The starting design is a 76-residue minibinder against Prophage Lp1 protein 19 from Lactobacillaceae. It lays its first strand alongside a strand of the target and rests its first helix on the neighbouring sheet. The structures and all reported effects come from computational prediction, not from measurement.

Target sequence: MKQGYFVDLKTTADIYKGYWNEESREREPFVYAYNYQLQMAVYQELIKQQFGVMCKPYIVAVSKQDPPDKQAIDLPEYRLTNAMNQILDSQQHIQDVIKGEADPIQCGHCAYCRSTKKLESVVSADDLLID

Starting design: GPNLIIFIPRDLSAKEYKARAQALIALIKKEMSGENARKIIEGLEKIVNSDMSSKEILEALDELEKQGLIMLIYKN

This is the structural model for those sequences.
Amino acid sequence: MKQGYFVDLKTTADIYKGYWNEESREREPFVYAYNYQLQMAVYQELIKQQFGVMCKPYIVAVSKQDPPDKQAIDLPEYRLTNAMNQILDSQQHIQDVIKGEADPIQCGHCAYCRSTKKLESVVSADDLLID
Amino acid sequence: GPNLIIFIPRDLSAKEYKARAQALIALIKKEMSGENARKIIEGLEKIVNSDMSSKEILEALDELEKQGLIMLIYKN
């Protein structure tokens, strides 16, 4: 086995719908609008830690349209790298606060703290089917 | 170690599982090769082409996992 893969199955209203991003002032696909690059980076790291395999992530999206649209989606490597660096920077800051090396007030509600708590609680229901 | 790990929700309809199986087949044909890839595709094609309930589809996926071909991680 030369390359590992993992696939996360997502449901979305419309795969090709654009979402406005207020910070970038651009439209972006659902993948980035929902920060799934962060989830993919976390899953990739967890799989590496548990199984010792660096797996390429894919999203398989199915729309809520009738008939359903479907698409296999990969992410550019820099999106995963940036997401992982963002997570690691925030994780290091949390450890520094615990050790008393950084001021907790300055950490506040950093982007990592807000983004990572959703990953720990498992993203599921509002992206899933209503039957 | 497993070649393919699939994070999959429970309680989808058969139609929804089949749509995902079709996309998985296309992905595997593009990215993987060898006997294990062929066996995974064969199992997924059976799911797509058969009149299976959602329960039967999950059982077929579990069988692929028992054969060591995939790993299933069920979400929520």

Binder residues N3, I5 and F7 form backbone hydrogen bonds with target Y5, V7 and L9, and the side chains of I5 and F7 lie against target F6 and I47. Along the binder's helix, K15 forms a salt bridge with target D66, while R20, A23 and L24 cover a hydrophobic patch made of target V7, L9, V60 and V62. Further on, binder L27 and E31 meet target Y58.

Each variant is made from the best design so far, called the parent.

## Variant 1: N3G

What happens when N3G removes the side chain just before the binder's first strand?

Result: Predicted affinity is essentially unchanged, and the parent stays. Binder N3 hydrogen-bonds to target Y5 through its backbone, and glycine makes the same bond. Binder P2 also gains a contact with target V53. In this setting, the asparagine side chain appears dispensable.

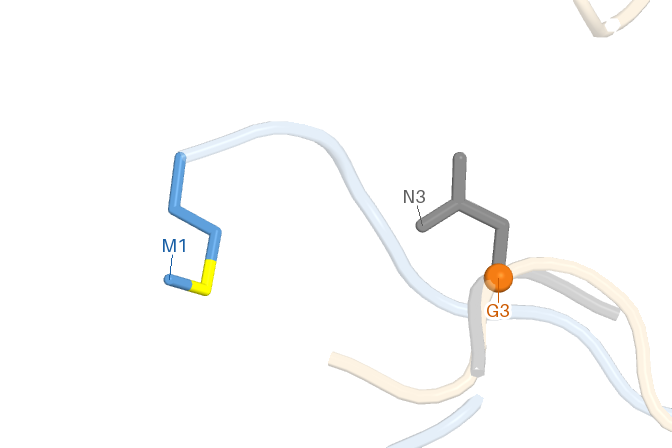
The N3G site with target M1, showing the old side chain in gray, the new residue in orange and the target in blue. Dashes in these pictures mark polar contacts in a single prediction; some don't hold up in repeat predictions, and the text doesn't count them.

## Variant 2: N76V

Does it matter if N76V makes the binder's C-terminal residue hydrophobic?

Result: Predicted affinity holds level, so the substitution is not kept. The asparagine only grazes target S124, and valine finds no lasting contact. A hydrophobic side chain generally helps when it is buried, and this loose end seems to offer no burial.

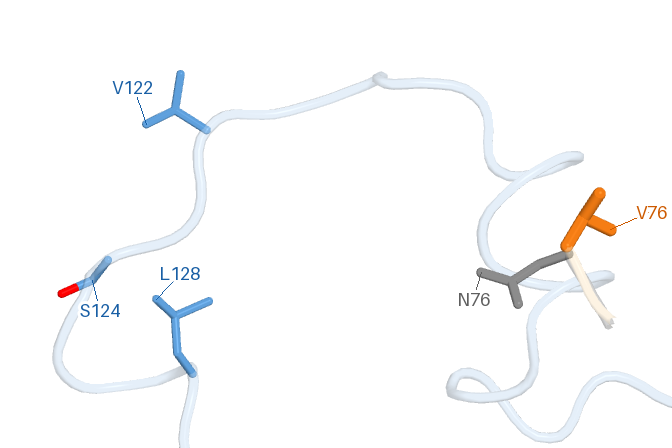
The N76V site with target V122, S124 and L128.

## Variant 3: R20K

R20K keeps the positive charge at a helix position facing the target's sheet. What does exchanging a guanidinium group for an amine do?

Result: Predicted affinity rises, and R20K is carried forward. Arginine lies against target L9, V60 and V62, with hydrogen bonds to target T11 and the backbone of K10. Lysine keeps the contacts with L9, V62 and T11 and gives up the others. Nearby, binder L24 now reaches target L9 and binder L27 reaches target V7, although binder P9 leaves L9.

A hydrogen bond is lost, yet the design improves. One reading is that arginine's broad, polar head suits this largely hydrophobic patch poorly, and removing it lets the helix settle.

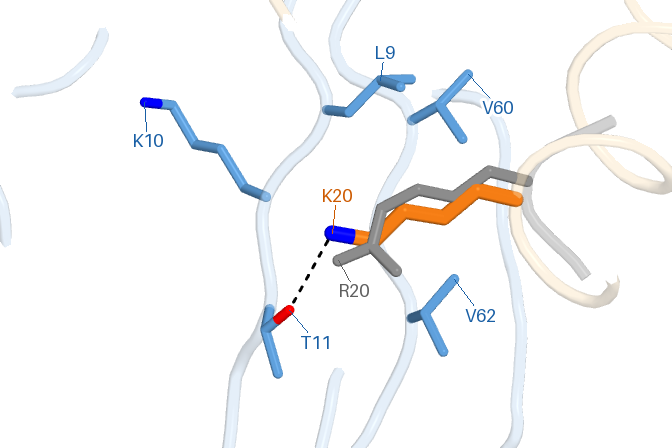
The R20K site with target L9, K10, T11, V60 and V62.

## Variant 4: L27Y

How does the interface respond when L27Y puts an aromatic ring on the helix beside target Y58?

Result: Predicted affinity falls sharply, and the parent stays. Binder L27 fits against target V7, Y58 and A72. With tyrosine, the binder cannot be placed reliably, so there are no new contacts to interpret. The longer, rigid ring and its hydroxyl probably do not fit between helix and sheet.

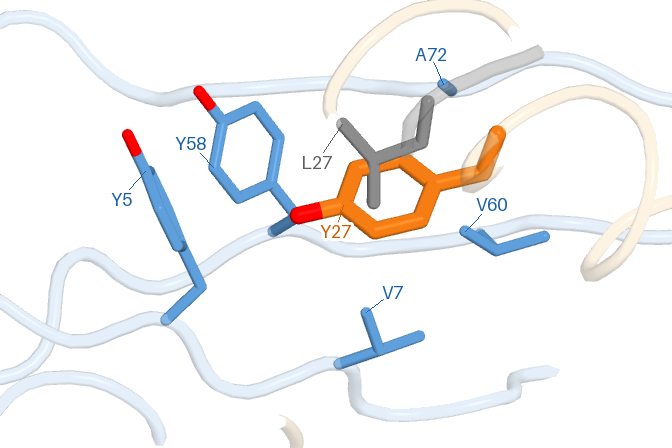
The L27Y site with target Y5, V7, Y58, V60 and A72.

## Variant 5: E31F

At the end of the helix, binder E31 sits by two target tyrosines. What follows when E31F gives them an aromatic neighbour?

Result: There is a fall in predicted affinity, and glutamate is retained. Phenylalanine preserves the backbone hydrogen bond to target Y5 and still touches target Y58, but it cannot make glutamate's hydrogen bond to Y58. Elsewhere, binder A23 gains target K70 and binder L24 loses target L9. The missing polar bond is a plausible cause, though the altered packing may contribute.

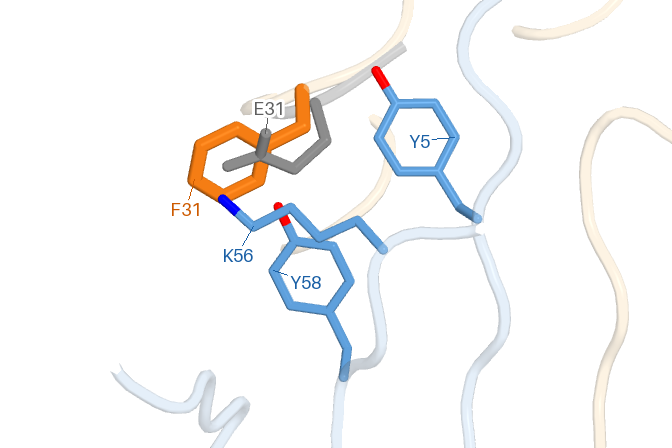
The E31F site with target Y5, K56 and Y58.

## Variant 6: A23L

What does A23L do by enlarging a small hydrophobic residue in the middle of the helix?

Result: Predicted affinity falls, so alanine stays. Binder A23 rests on target V60, and leucine touches both V60 and target K70. However, binder Q22 loses target K70, binder L27 loses target V7, and binder I5 loses target F51. The larger side chain may act as a wedge, adding a contact of its own while disturbing the fit elsewhere.

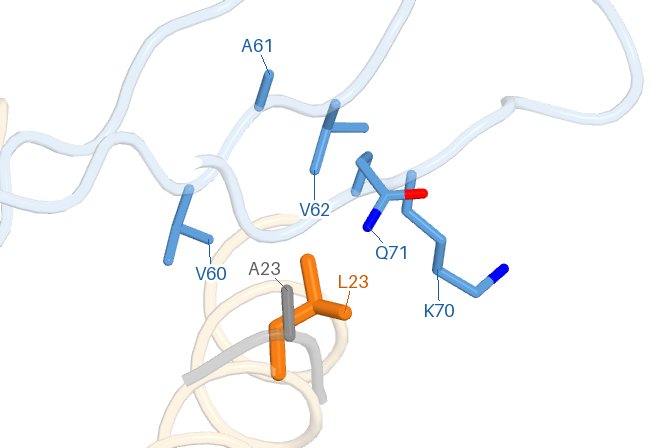
The A23L site with target V60, A61, V62, K70 and Q71.

## Variant 7: K15R

Near the start of the helix, binder K15 faces an acidic residue in a target loop. How does K15R compare?

Result: Predicted affinity is about the same, and the parent is kept. Lysine forms a salt bridge with target D66 and leans on target P68, whereas arginine holds no consistent contact. That particular salt bridge therefore seems inessential, at least while the position remains positively charged.

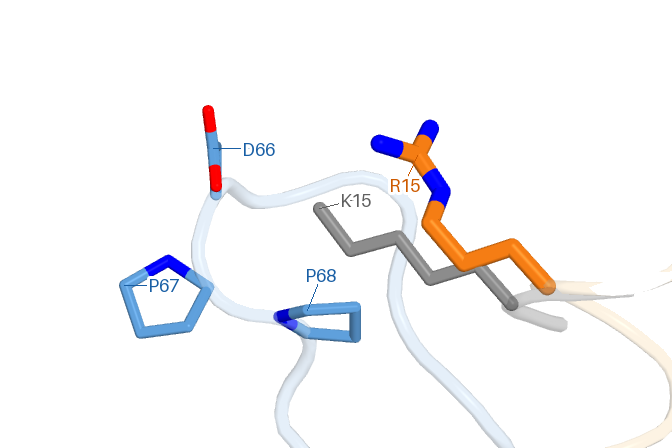
The K15R site with target D66, P67 and P68.

## Variant 8: P9V

What comes of P9V, which replaces the proline in the loop after the binder's first strand?

Result: No clear change in predicted affinity follows, and proline stays. In the parent it only brushes target L9, and valine makes no persistent contact. Binder I5 loses target F51, and binder K75 loses its hydrogen bond to the backbone of target L9, with no evident net cost.

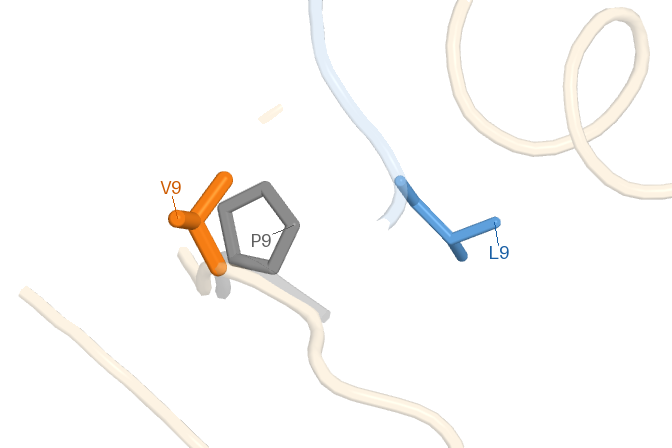
The P9V site with target L9.

## Variant 9: K15L

What if K15L places an uncharged, hydrophobic side chain opposite target D66 and P68?

Result: Predicted affinity falls, and the substitution is dropped. Leucine keeps neither the salt bridge to D66 nor the contact with P68. Binder I5 also loses target F51, and binder L27 loses target V7.

Arginine gives up the same local contacts without penalty, so their loss alone cannot explain the fall. A positive charge near the acidic loop may help even without a fixed salt bridge.

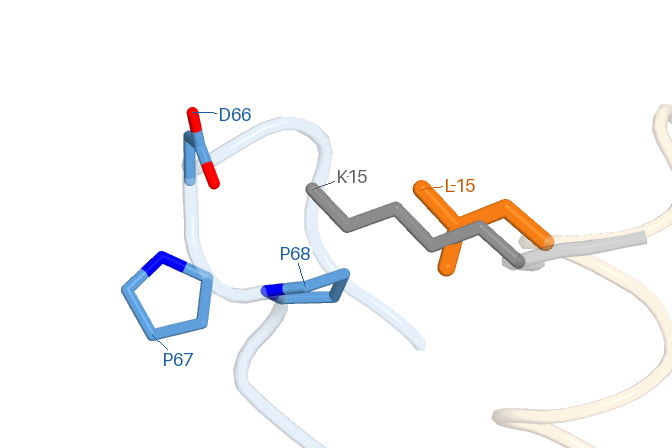
The K15L site with target D66, P67 and P68.

## Variant 10: Q22E

Q22E puts a negative charge on the helix next to target K70. What is the effect?

Result: Predicted affinity hardly moves, and the parent stays. Glutamate touches K70 as glutamine does and adds a salt bridge, while binder L27 loses target V7. Salt bridges near the surface often yield little, because both charges are already well solvated, and that may be the case here.

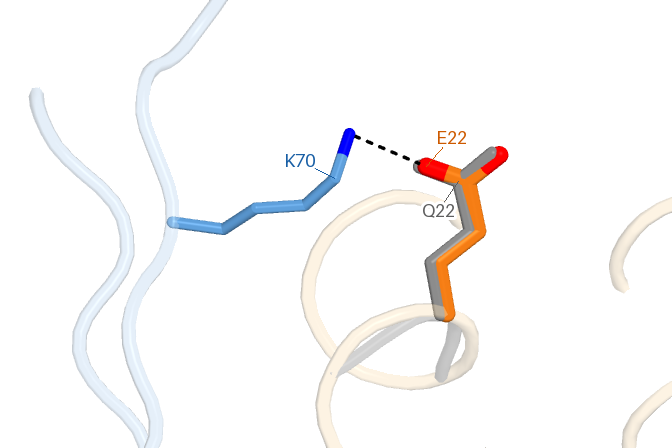
The Q22E site with target K70.

## Variant 11: L24V

What happens when L24V shortens a helix side chain over the hydrophobic patch?

Result: The variant matches the parent in predicted affinity and is not adopted. Leucine contacts target V7 and L9, whereas valine contacts target V60, and binder I5 loses target F51. The patch appears broad enough for a smaller aliphatic residue to find another partner.

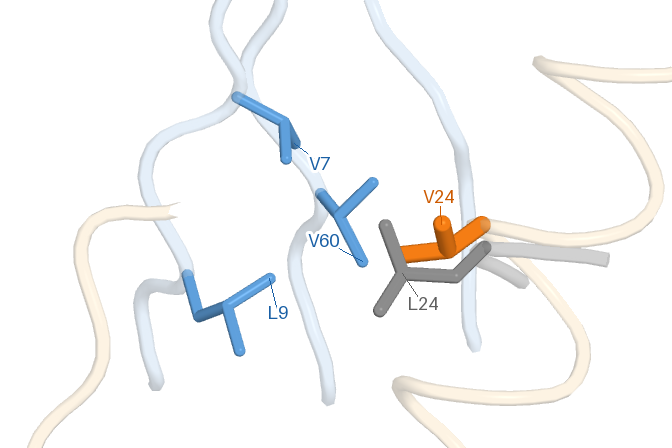
The L24V site with target V7, L9 and V60.

## Variant 12: L24W

And what happens when L24W puts the largest side chain at that same position?

Result: Predicted affinity falls steeply, and leucine stays. The parent's L24 sits on target V7 and L9, but the tryptophan variant has no dependable modelled arrangement on the target. Since valine is tolerated, the likely problem is size: an indole ring may need more room than there is under the helix.

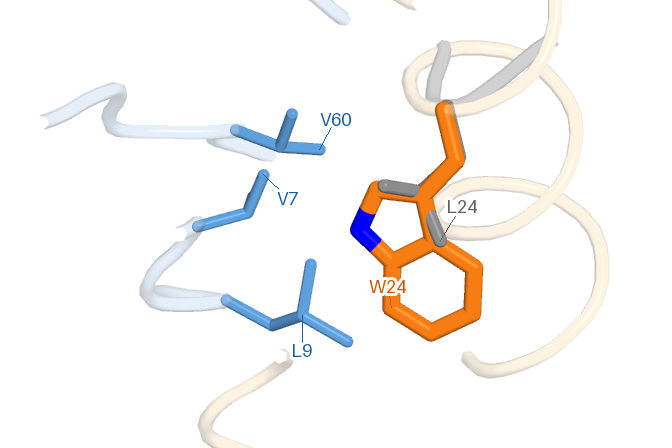
The L24W variant laid onto the parent's pose, with target V7, L9 and V60.

## Variant 13: N3G

What does N3G do now that the parent carries K20?

Result: Predicted affinity rises, and the parent becomes N3G+R20K. Before the substitution, binder N3 touches target K2 and makes a backbone hydrogen bond to target Y5. Glycine has no stable contact, binder I5 loses its backbone bond to target Y5, and binder L24 loses target L9. In return, binder K20 gains target K10 and binder A23 gains target K70.

These contacts do not readily explain the gain. The comparison with variant 1 does show that a substitution's predicted effect can depend on the rest of the sequence.

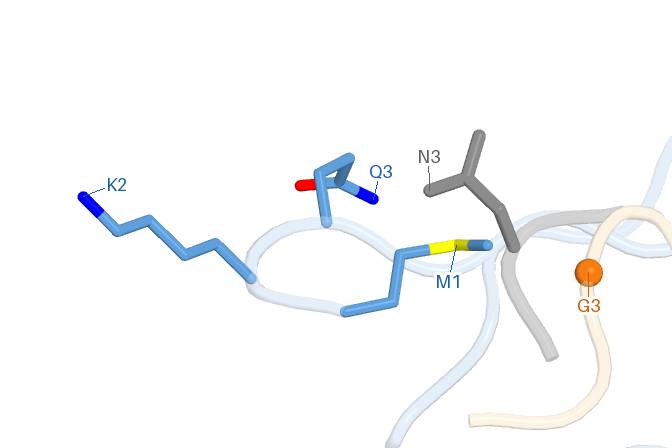
The N3G site with target M1, K2 and Q3.

## Variant 14: I5D

How does the design fare when I5D puts a short, acidic side chain in the strand that pairs with the target?

Result: A large fall in predicted affinity leaves the parent in place. Isoleucine sits among target F6, I47 and F51. Aspartate still touches F6 and I47, but both it and binder P2 lose F51. The backbone pairing actually grows, as the bond to target V7 persists and binder D5 and G3 both bond to target Y5.

The likely cost is placing a charge in a hydrophobic cluster, which the added backbone bonds do not repay.

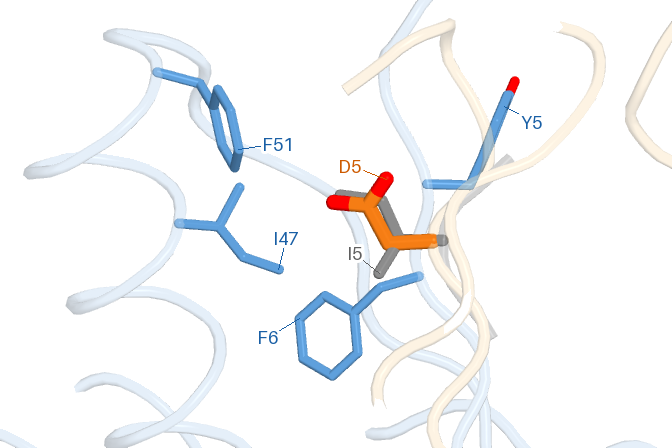
The I5D site with target Y5, F6, I47 and F51.

## Variant 15: K20F

K20F trades a charged hydrogen-bond donor on the helix for an aromatic ring. Which does this part of the target prefer?

Result: Predicted affinity rises greatly, and K20F is carried forward. Lysine touches target L9, K10 and V62 and hydrogen-bonds to T11. Phenylalanine gives up that bond and lies on target V7, L9 and V60. Binder G3 and I5 regain their backbone bonds to target Y5, and binder P9 returns to target L9. Contacts from binder I6, A19 and L27 to target L9, V62 and V7, respectively, are lost.

The progression from arginine to lysine to phenylalanine suggests that this site rewards covering hydrophobic surface more than making polar bonds at its rim. Unlike binder positions 24 and 27, it seems to have room for a ring.

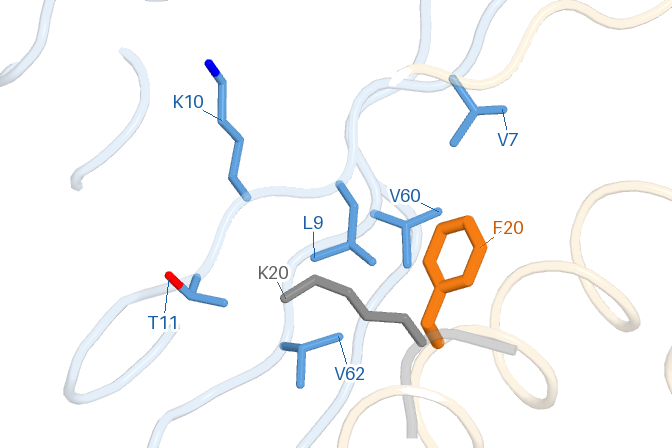
The K20F site with target V7, L9, K10, T11, V60 and V62.

## Variant 16: L27M

What does L27M do by placing a flexible, unbranched side chain on the helix beside target Y58?

Result: Predicted affinity stays about level, and leucine is retained. In this parent, binder L27 touches only target Y58, while methionine also reaches target Y5 and V7. Binder E31 gains a hydrogen bond to target Y5 and a salt bridge with target K56, but it also approaches the like charge of target D74. These changes may offset each other. Methionine's flexibility could explain why it is tolerated where tyrosine is not.

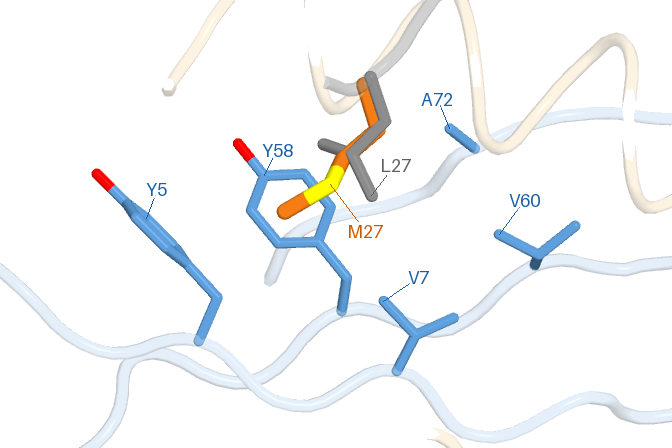
The L27M site with target Y5, V7, Y58, V60 and A72.

## The best design and what the target wants

The best design is N3G+R20F relative to the start, with position 20 changed by way of lysine. Its predicted affinity is far above that of the starting design, and its interface is modelled with confidence.

Final design: GPGLIIFIPRDLSAKEYKAFAQALIALIKKEMSGENARKIIEGLEKIVNSDMSSKEILEALDELEKQGLIMLIYKN

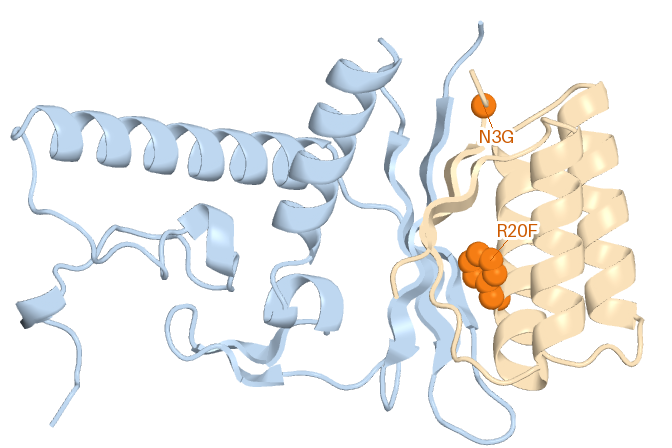
The whole final complex, with the target in pale blue, the binder in pale orange and the N3G+R20F positions as orange spheres.

The predictions favor a binder strand that pairs with the backbone of target Y5, V7 and L9 and presents hydrophobic side chains, here binder I5 and F7, to target F6, Y43, I47 and F51. On the helix, they most clearly favor phenylalanine at binder position 20, covering target V7, L9 and V60. Around it, they prefer a small residue at binder position 23 and moderately sized, nonaromatic hydrophobic residues at 24 (leucine or valine) and 27 (leucine or methionine).

At the edges, the predictions favor a positive charge at binder position 15, near target D66, and a glutamate at 31 that can hydrogen-bond to target Y58. Glycine at binder position 3 helps in one background and is neutral in another, while the substitutions tried at 9, 22 and 76 make little difference. The predictions argue against an acidic residue at binder position 5, extra bulk at 23, large rings at 24 or 27, and hydrophobic replacements at 15 or 31.